Engineer: Which surface of the target does this nanobody cover?

Analyst: The target is a HAD family hydrolase from Candidatus Competibacteraceae, possibly just one domain of it. The nanobody covers a patch near the C-terminal end, where strand and helix faces offer hydrophobic side chains among loops and several arginines. Nothing here has been made or assayed, so all structures and outcomes are computed predictions.

Engineer: The target sequence is: MDLVIFDCDGVLVDSEILALRVLERELARLLPDIDAAPLLHNTAGISTADILTMVQQRTGQTLPPGAVPAIIAAIDRALDEQVEPIPGARAAIEQIPTLKAVASNSSLASVRRSVRRASLADYFGDRLFSAELVANPKPAPDLYRYAAERLGVEASRCLVIEDSVSGVRAARAAGMAVIGFTGASHTPADQPQRLRDVGAAVVLNRMDTLPAWVNGWPSAA

The starting nanobody, numbered sequentially rather than by an antibody scheme, is: QVQLVESGGGLVQAGGSLRLSCTASGRTVSDLIVAWFRQAPGKERDRVSAILWDGFIIWYHDSVKGRFTISRDNAKNTVYLQMNSLKPEDTAVYYCAAVDTSEVDSPPVQIYWGQGTQVTVSS

Predicted complex (target, then binder):
């Protein structure tokens, strides 16, 4: 493999639990007559705007004008101040000599902050790619293809690390092998099988096992 | 325990074809990532191609791309390497290797190797 492309949320930073806490708090405040927590179940990899559209459709409730951008800003502030790295992510990345990049459905600004917060900036440099740069976000292949093209690496020489069904679908549609990761907080119990079912080559639940899989098979020859 | 047996090697003239087989026992190939490697005399072992359990082709080495095809037949518990347009530089011992994707909690990753099959391409 000549390039390893990491998802950011749920792979490098444990951001989804924090984002869900903010979403629940804001929905409780803005829509006090509904219990939003059940509606937020299994929303991994879905944008905040799409989640809020789904909540309004399923409940028949309408958020006040300006609420969606305000909730997104509240999540961004929480991530900027409080997000924790995925345990073992830096140590694993240090053991992988292959060229590395980040590809995320999040904004480029959010990716940069997350990578800095996790003390990973030196390993990725400017190789940070956001769905803002492409026509279609994950699960479309556009983002992964774009990252590989910008770095001059064939899709068949790329390996993707992903925690989401949409991300695994995107990597496979781009012609890339993908390792699933399920070590983030609040990962559903059935997530390993869900990732396998959409084409993850293997699914790992700890970062300390990642270097062996990346460096060893089958490229260890 | 995974055991791998290669077959289909032999002597062939340049421009010819061979099909190598790698048959697994102890596990189904549906649980395995499988790759072909080759080692020419006096050289390091080199990668040829790899295939995922669902038929996704992970990679081909550039020197074989367009000439070699990796494939699988789950009913026969076998992975194939179809080698076309063979060149003298393809002469090597060809090895099948596998990794069991169900053994993720037991680092280091165990790689299972076959004994190899000789391919000789004469000019």
């Amino acid at each position: 493999m000549d390039l390893v492309i990491f998802d950011c949320d749920g792979v490098l930073v444990d951001s989804e639990i924090l984002a869900l806490r903010v979403l629940e708090r804001e929905l409780a405040r803005l829509l006090p007559d509904i219990d939003a927590a059940p509606l937020l179940h299994n929303t991994a990899g879905i944008s905040t705007a799409d989640i809020l559209t789904m909540v309004q459709q399923r409940t028949g409730q309408t958020l006040p004008p300006g609420a969606v951008p305000a909730i997104i800003a509240a999540i961004d502030r929480a991530l900027d101040e409080q997000v924790e790295p995925i345990p073992g992510a830096r140590a694993a990345i240090e053991q992988i000599p292959t060229l590395k990049a980040v590809a995320s459905n999040s904004s480029l600004a959010s990716v940069r902050r997350s990578v800095r917060r996790a003390s990973l900036a030196d390993y990725f440099g400017d190789r940070l790619f956001s769905a803002e740069l492409v026509a279609n976000p994950k699960p479309a292949p556009d983002l992964y293809r774009y990252a590989a093209e910008r770095l001059g690496v064939e899709a068949s020489r790329c390996l993707v690390i992903e925690d989401s069904v949409s991300g695994v679908r995107a990597a496979r549609a781009a012609g890339m092998a993908v390792i699933g990761f399920t070590g983030a907080s609040h990962t559903p119990a059935d997530q390993p099988q869900r990732l396998r079912d959409v084409g993850a080559a293997v699914v790992l639940n700890r970062m300390d096992t990642l270097p062996a899989w990346v460096n060893g098979w089958p490229s260890a020859a | 325990q995974v055991q791998l047996v290669e077959s289909g090697g032999g002597l062939v003239q340049a421009g010819g074809s061979l099909r190598l087989s790698c048959t697994a026992s102890g596990r189904t190939v549906s649980d395995l990532i499988v790759a072909w490697f080759r080692q020419a005399p006096g050289k390091e072992r080199d990668r040829v191609s790899a295939i995922l359990w669902d038929g996704f082709i992970i990679w081909y080495h550039d020197s074989v791309k367009g000439r070699f095809t990796i494939s699988r037949d789950n009913a026969k518990n076998t992975v194939y390497l179809q080698m076309n347009s063979l060149k003298p530089e393809d002469t090597a011992v060809y090895y099948c290797a596998a990794v069991d994707t169900s053994e993720v909690d037991s680092p280091p990753v165990q790689i299972y190797w076959g004994q190899g099959t000789q391919v000789t391409v004469s000019s």

What does Val99→Ile in CDR3 do?

Analyst: It is predicted to improve binding, and becomes the incumbent. Valine lies against the target's Trp213 and Trp217, while isoleucine keeps Trp213 and reaches Pro218 instead of Trp217. The extra carbon probably fills this hydrophobic patch better.

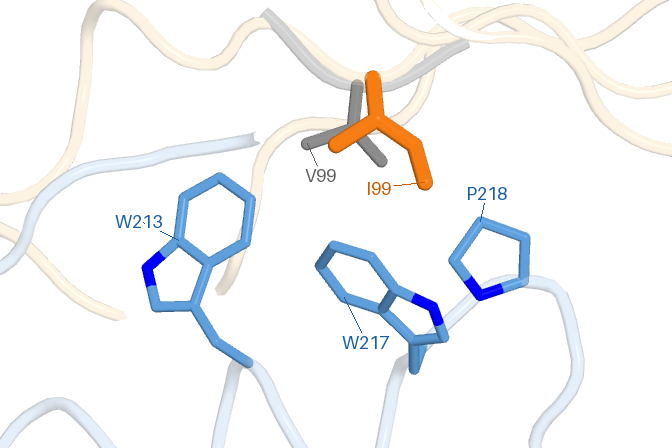
Val99→Ile, with the old side chain gray, the new one orange, and the target's Trp213, Trp217 and Pro218 blue. Dashes in these pictures mark polar contacts in a single prediction; a bond that most other predictions lack is treated as absent in the text.

Engineer: And Val109→Pro, further along CDR3?

Analyst: That ranks far worse. Both residues contact the target's Ala212 and Trp213, and binder Asp105 even gains a salt bridge to target Arg206, so the contacts don't explain it. Proline may strain the backbone here.

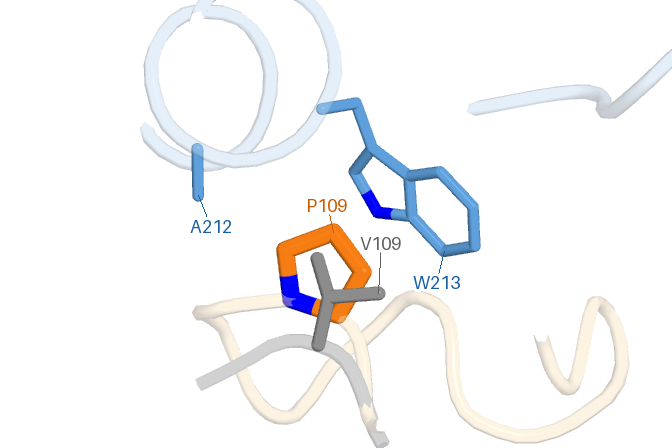
Val109→Pro beside the target's Ala212 and Trp213.

Engineer: What about Ile58→Val in CDR2 together with Val109→Pro?

Analyst: The result is a large predicted loss, with no reliable placement of the binder. Ile58 only grazes the target's Ser156, Trp217 and Ser219 in the incumbent. Since the proline is costly alone, the valine's effect is unclear.

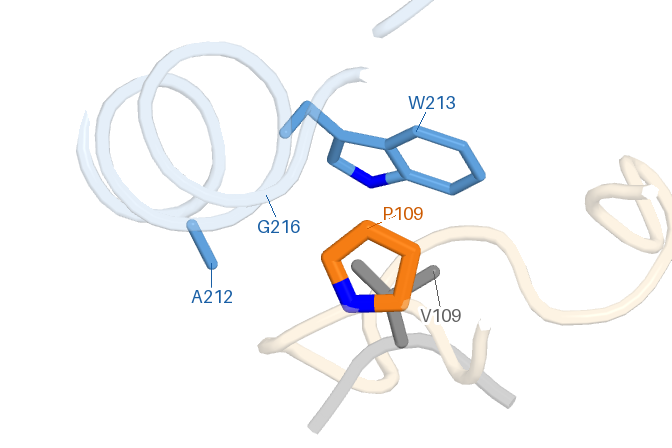
Val109→Pro with the target's Ala212, Trp213 and Gly216.

Engineer: How does Thr101→Met in CDR3 fare?

Analyst: Predicted affinity falls sharply, and the binder's position becomes uncertain. Threonine hydrogen-bonds to the target's Arg196 and rests against Val202. Methionine lacks the hydroxyl and may be too long for the space.

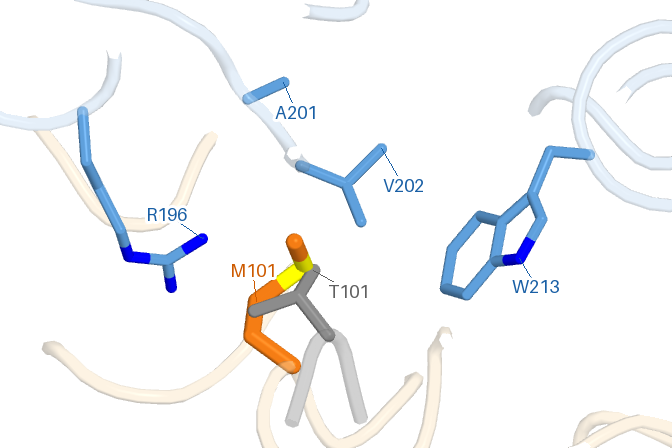
Thr101→Met laid onto the earlier pose, with the target's Arg196, Ala201, Val202 and Trp213.

Engineer: And Asp105→Asn, in the same loop?

Analyst: The modelled interface improves, making this the incumbent. The aspartate only brushes the target's Asn205, Arg206 and Thr209, whereas asparagine hydrogen-bonds to Arg206. Binder Arg47 also picks up target Ala221. A neutral polar group seems sufficient beside this arginine.

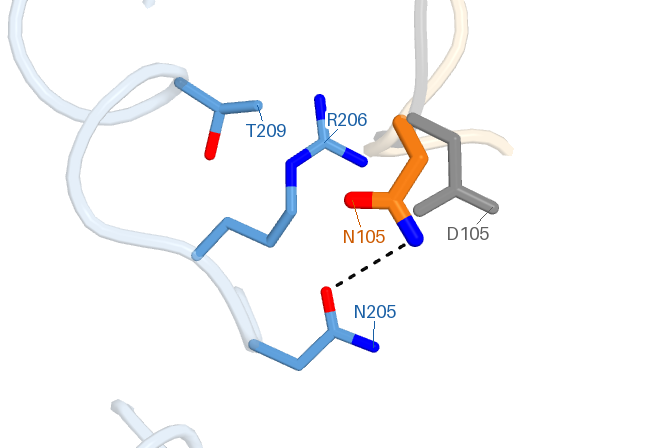
Asp105→Asn near the target's Asn205, Arg206 and Thr209.

Engineer: What happens with Trp53→Glu in CDR2?

Analyst: The variant ranks much worse. Tryptophan lies against the target's Arg196 and hydrogen-bonds to the backbone of Ala201. Glutamate merely contacts Ala201, the pose shifts, and binder Arg47 loses the target's tail. An acid apparently cannot replace the broad ring and its hydrogen-bond donor.

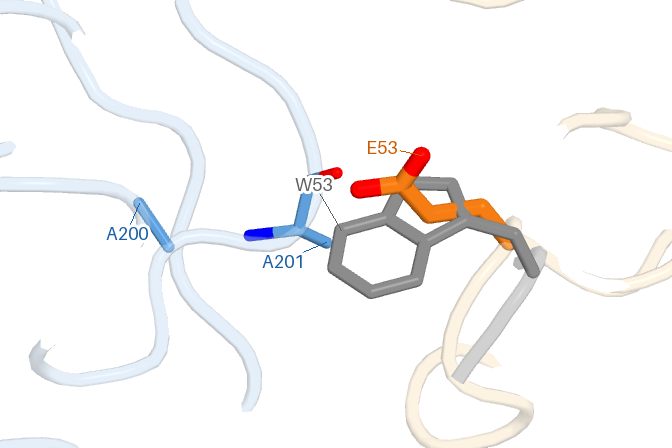
Trp53→Glu, with the old binder laid onto the new pose, near the target's Ala200 and Ala201.

Engineer: And its neighbour, with Asp54→Asn?

Analyst: That is predicted to impair binding severely. Aspartate forms a salt bridge with the target's Arg172, but asparagine finds no lasting contact and the binder sits differently. The two are nearly the same shape, which points to the charge.

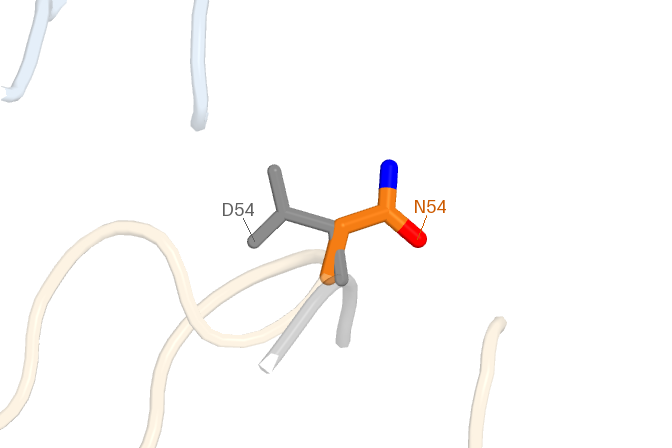
Asp54→Asn, with the old binder laid onto the new pose and no target residue near enough to draw.

Engineer: What does Ile58→Leu do?

Analyst: The modelled interface deteriorates markedly. Leucine trades light contacts with the target's Ser156, Trp217 and Ser219 for one with Ala177. Meanwhile binder Arg47 loses target Ala220 and Ala221, and binder Ala50 loses target Pro218. The altered branching may unsettle how the tail lies.

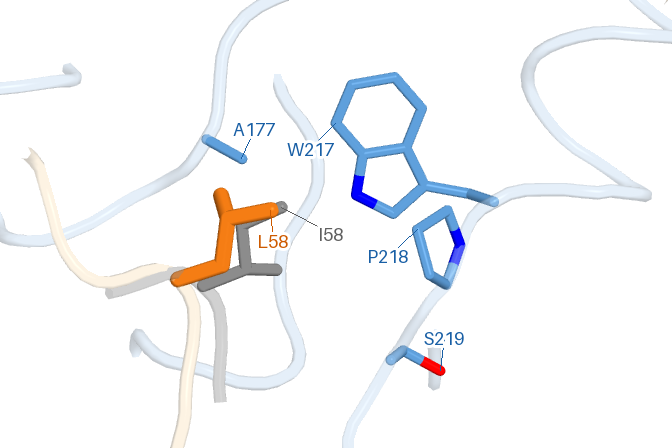
Ile58→Leu among the target's Ala177, Trp217, Pro218 and Ser219.

Engineer: Suppose Asp54→Glu comes with Thr101→Arg?

Analyst: The pair ranks worse. In a different pose, glutamate fails to keep the salt bridge to the target's Arg172. The new arginine hydrogen-bonds to the backbone of target Ala200 and Ala201, replacing threonine's contacts with Arg196 and Val202. Neither edit can be blamed separately.

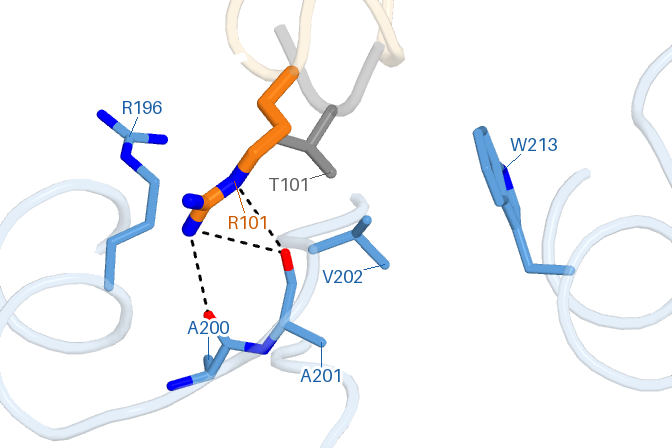
Thr101→Arg with the target's Arg196, Ala200, Ala201, Val202 and Trp213.

Engineer: And Trp53→Ala?

Analyst: Predicted affinity drops steeply. Alanine hardly reaches the target's Ala201 and gives up Arg196. The pose shifts, and although binder Asn105 gains contacts along target Val203 to Asn205, contacts with the tail are lost. Taken with the glutamate result, this suggests the tryptophan itself matters.

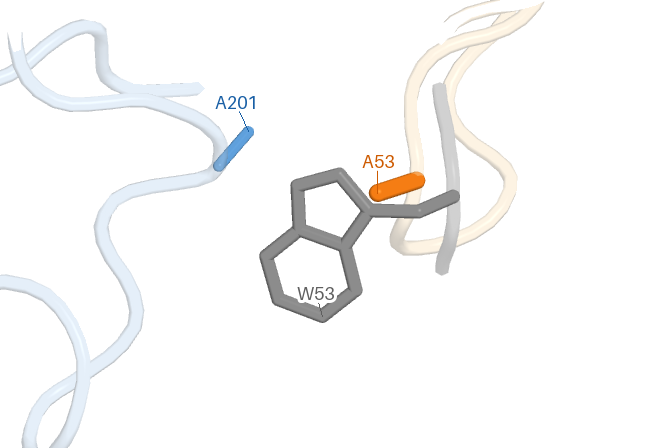
Trp53→Ala, with the old binder laid onto the new pose, beside the target's Ala201.

Engineer: What about Val29→Ser in CDR1 with Val104→Pro in CDR3?

Analyst: Together they bring a predicted gain and become the incumbent. Position 29 has no stable target contact either way. Proline keeps valine's contacts with the target's Val202 and Trp213, gives up Leu204, and adds a hydrogen bond from its backbone to Trp213.

Binder Ser30 now bonds through its backbone to target Arg196, and binder Asn105 settles against target Leu204, though its earlier hydrogen bond to Arg206 goes. Proline may steady the loop, but neither edit is isolated.

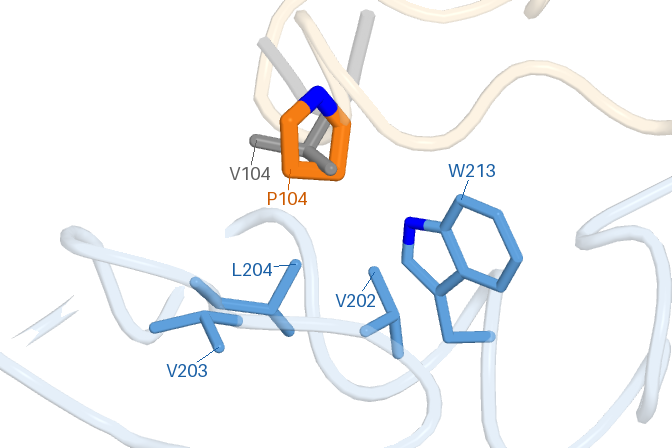
Val104→Pro with the target's Val202, Val203, Leu204 and Trp213.

Engineer: How do Ser30→Thr in CDR1 and Phe56→Met in CDR2 compare?

Analyst: They are predicted to impair binding. Threonine only skims the target's Arg196, losing the backbone hydrogen bond. Phenylalanine covers target Arg172, Gly175, Met176 and Ala177, while methionine holds no consistent contact. A flat ring plausibly suits that surface, though either edit could be responsible.

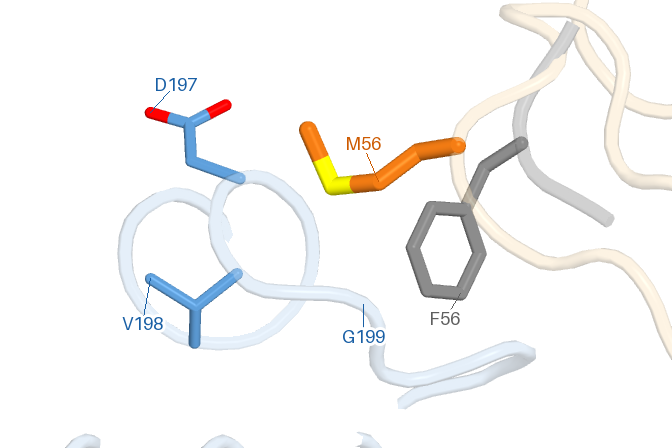
Phe56→Met, with the old binder laid onto the new pose, near the target's Asp197, Val198 and Gly199.

Engineer: And Pro104→Lys?

Analyst: A large predicted loss follows, and no dependable pose emerges. Proline, like valine before it, nestles against the target's Val202 and Trp213. A long, charged side chain is probably a poor match for that nonpolar spot.

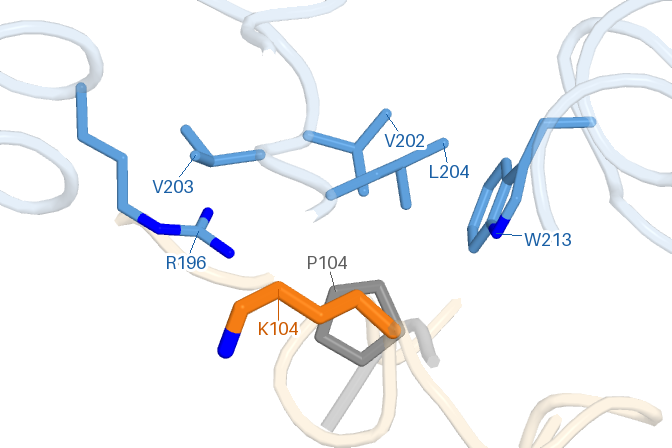
Pro104→Lys with the target's Arg196, Val202, Val203, Leu204 and Trp213.

Engineer: What comes of Asp54→Ser?

Analyst: It ranks far below the incumbent. The salt bridge to the target's Arg172 disappears with nothing in its place. The pose shifts, bringing binder Arg47 near the like-charged target Arg157. As with asparagine, a neutral polar group seems inadequate.

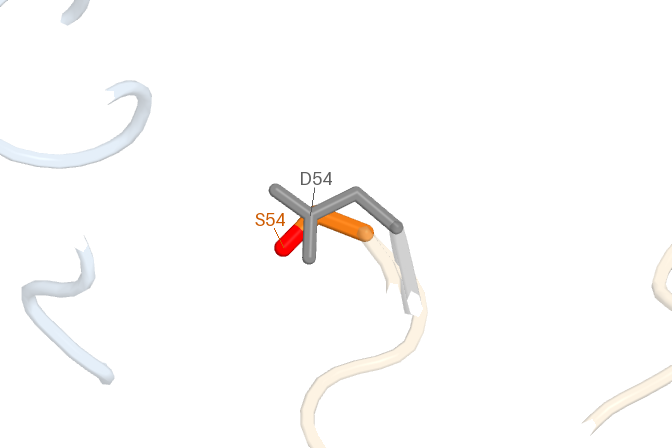
Asp54→Ser, with the old binder laid onto the new pose and no target residue within drawing range.

Engineer: And Asn105→Leu?

Analyst: The modelled interface deteriorates badly. Asparagine lies along the target's Leu204 and Asn205, hydrogen-bonding to the Asn205 backbone and, through its own backbone, to Arg206. Leucine moves to target Val202 and Trp213, pairing backbones with Val203. Binder Ser30 and Thr101 both lose their bonds to target Arg196, so the hydrophobic side chain may be pulling the loop out of place.

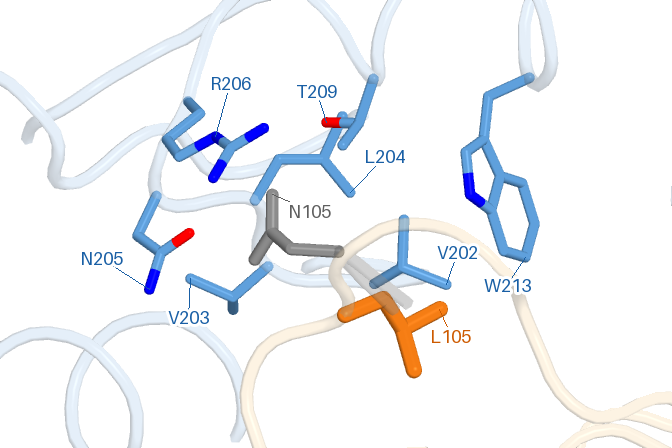
Asn105→Leu with the target's Val202 to Arg206, Thr209 and Trp213.

Engineer: What about Asn105→Asp?

Analyst: Predicted affinity is essentially unchanged, so the incumbent stays. Aspartate keeps asparagine's contacts and adds a hydrogen bond to the backbone of the target's Arg206. Asparagine's earlier advantage therefore seems to depend on context, perhaps on the loop's shape before Pro104.

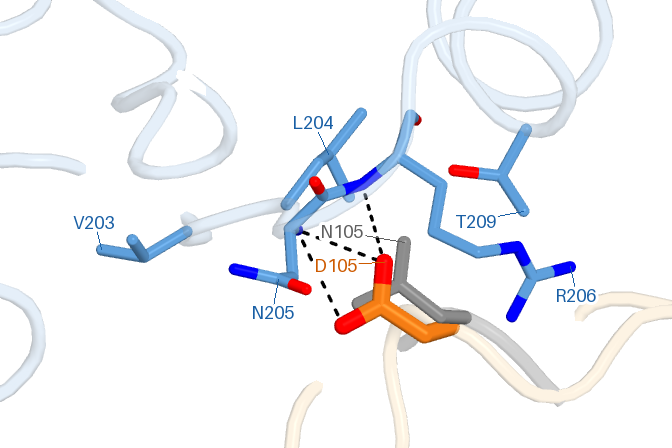
Asn105→Asp with the target's Val203 to Arg206 and Thr209.

Engineer: Which design is best overall?

Analyst: The one carrying Val29→Ser, Val99→Ile, Val104→Pro and Asp105→Asn. It ranks far better than the start, and its interface is confidently predicted.

Its sequence is: QVQLVESGGGLVQAGGSLRLSCTASGRTSSDLIVAWFRQAPGKERDRVSAILWDGFIIWYHDSVKGRFTISRDNAKNTVYLQMNSLKPEDTAVYYCAAIDTSEPNSPPVQIYWGQGTQVTVSS

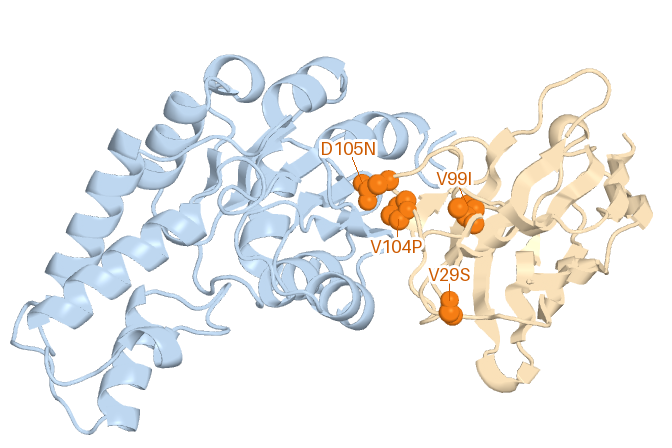
The final complex, with the target pale blue, the binder pale orange, and side chains that differ from the start as orange spheres.

Engineer: So what does this target want from a binder?

Analyst: In CDR2, the predictions favor tryptophan at 53 against the target's Arg196 and aspartate at 54 paired with its Arg172. They also support keeping Ile58 and, less certainly, the ring of Phe56.

In CDR3, they favor compact nonpolar residues around the target's Trp213: isoleucine at 99, proline or valine at 104, and valine at 109. Position 101 suits threonine, which bonds to target Arg196, and 105 suits asparagine or aspartate, which bond to the target's backbone.

They disfavor losing the ring at 53 or the charge at 54, leucine at 58 or 105, long side chains at 101, lysine at 104, and proline at 109.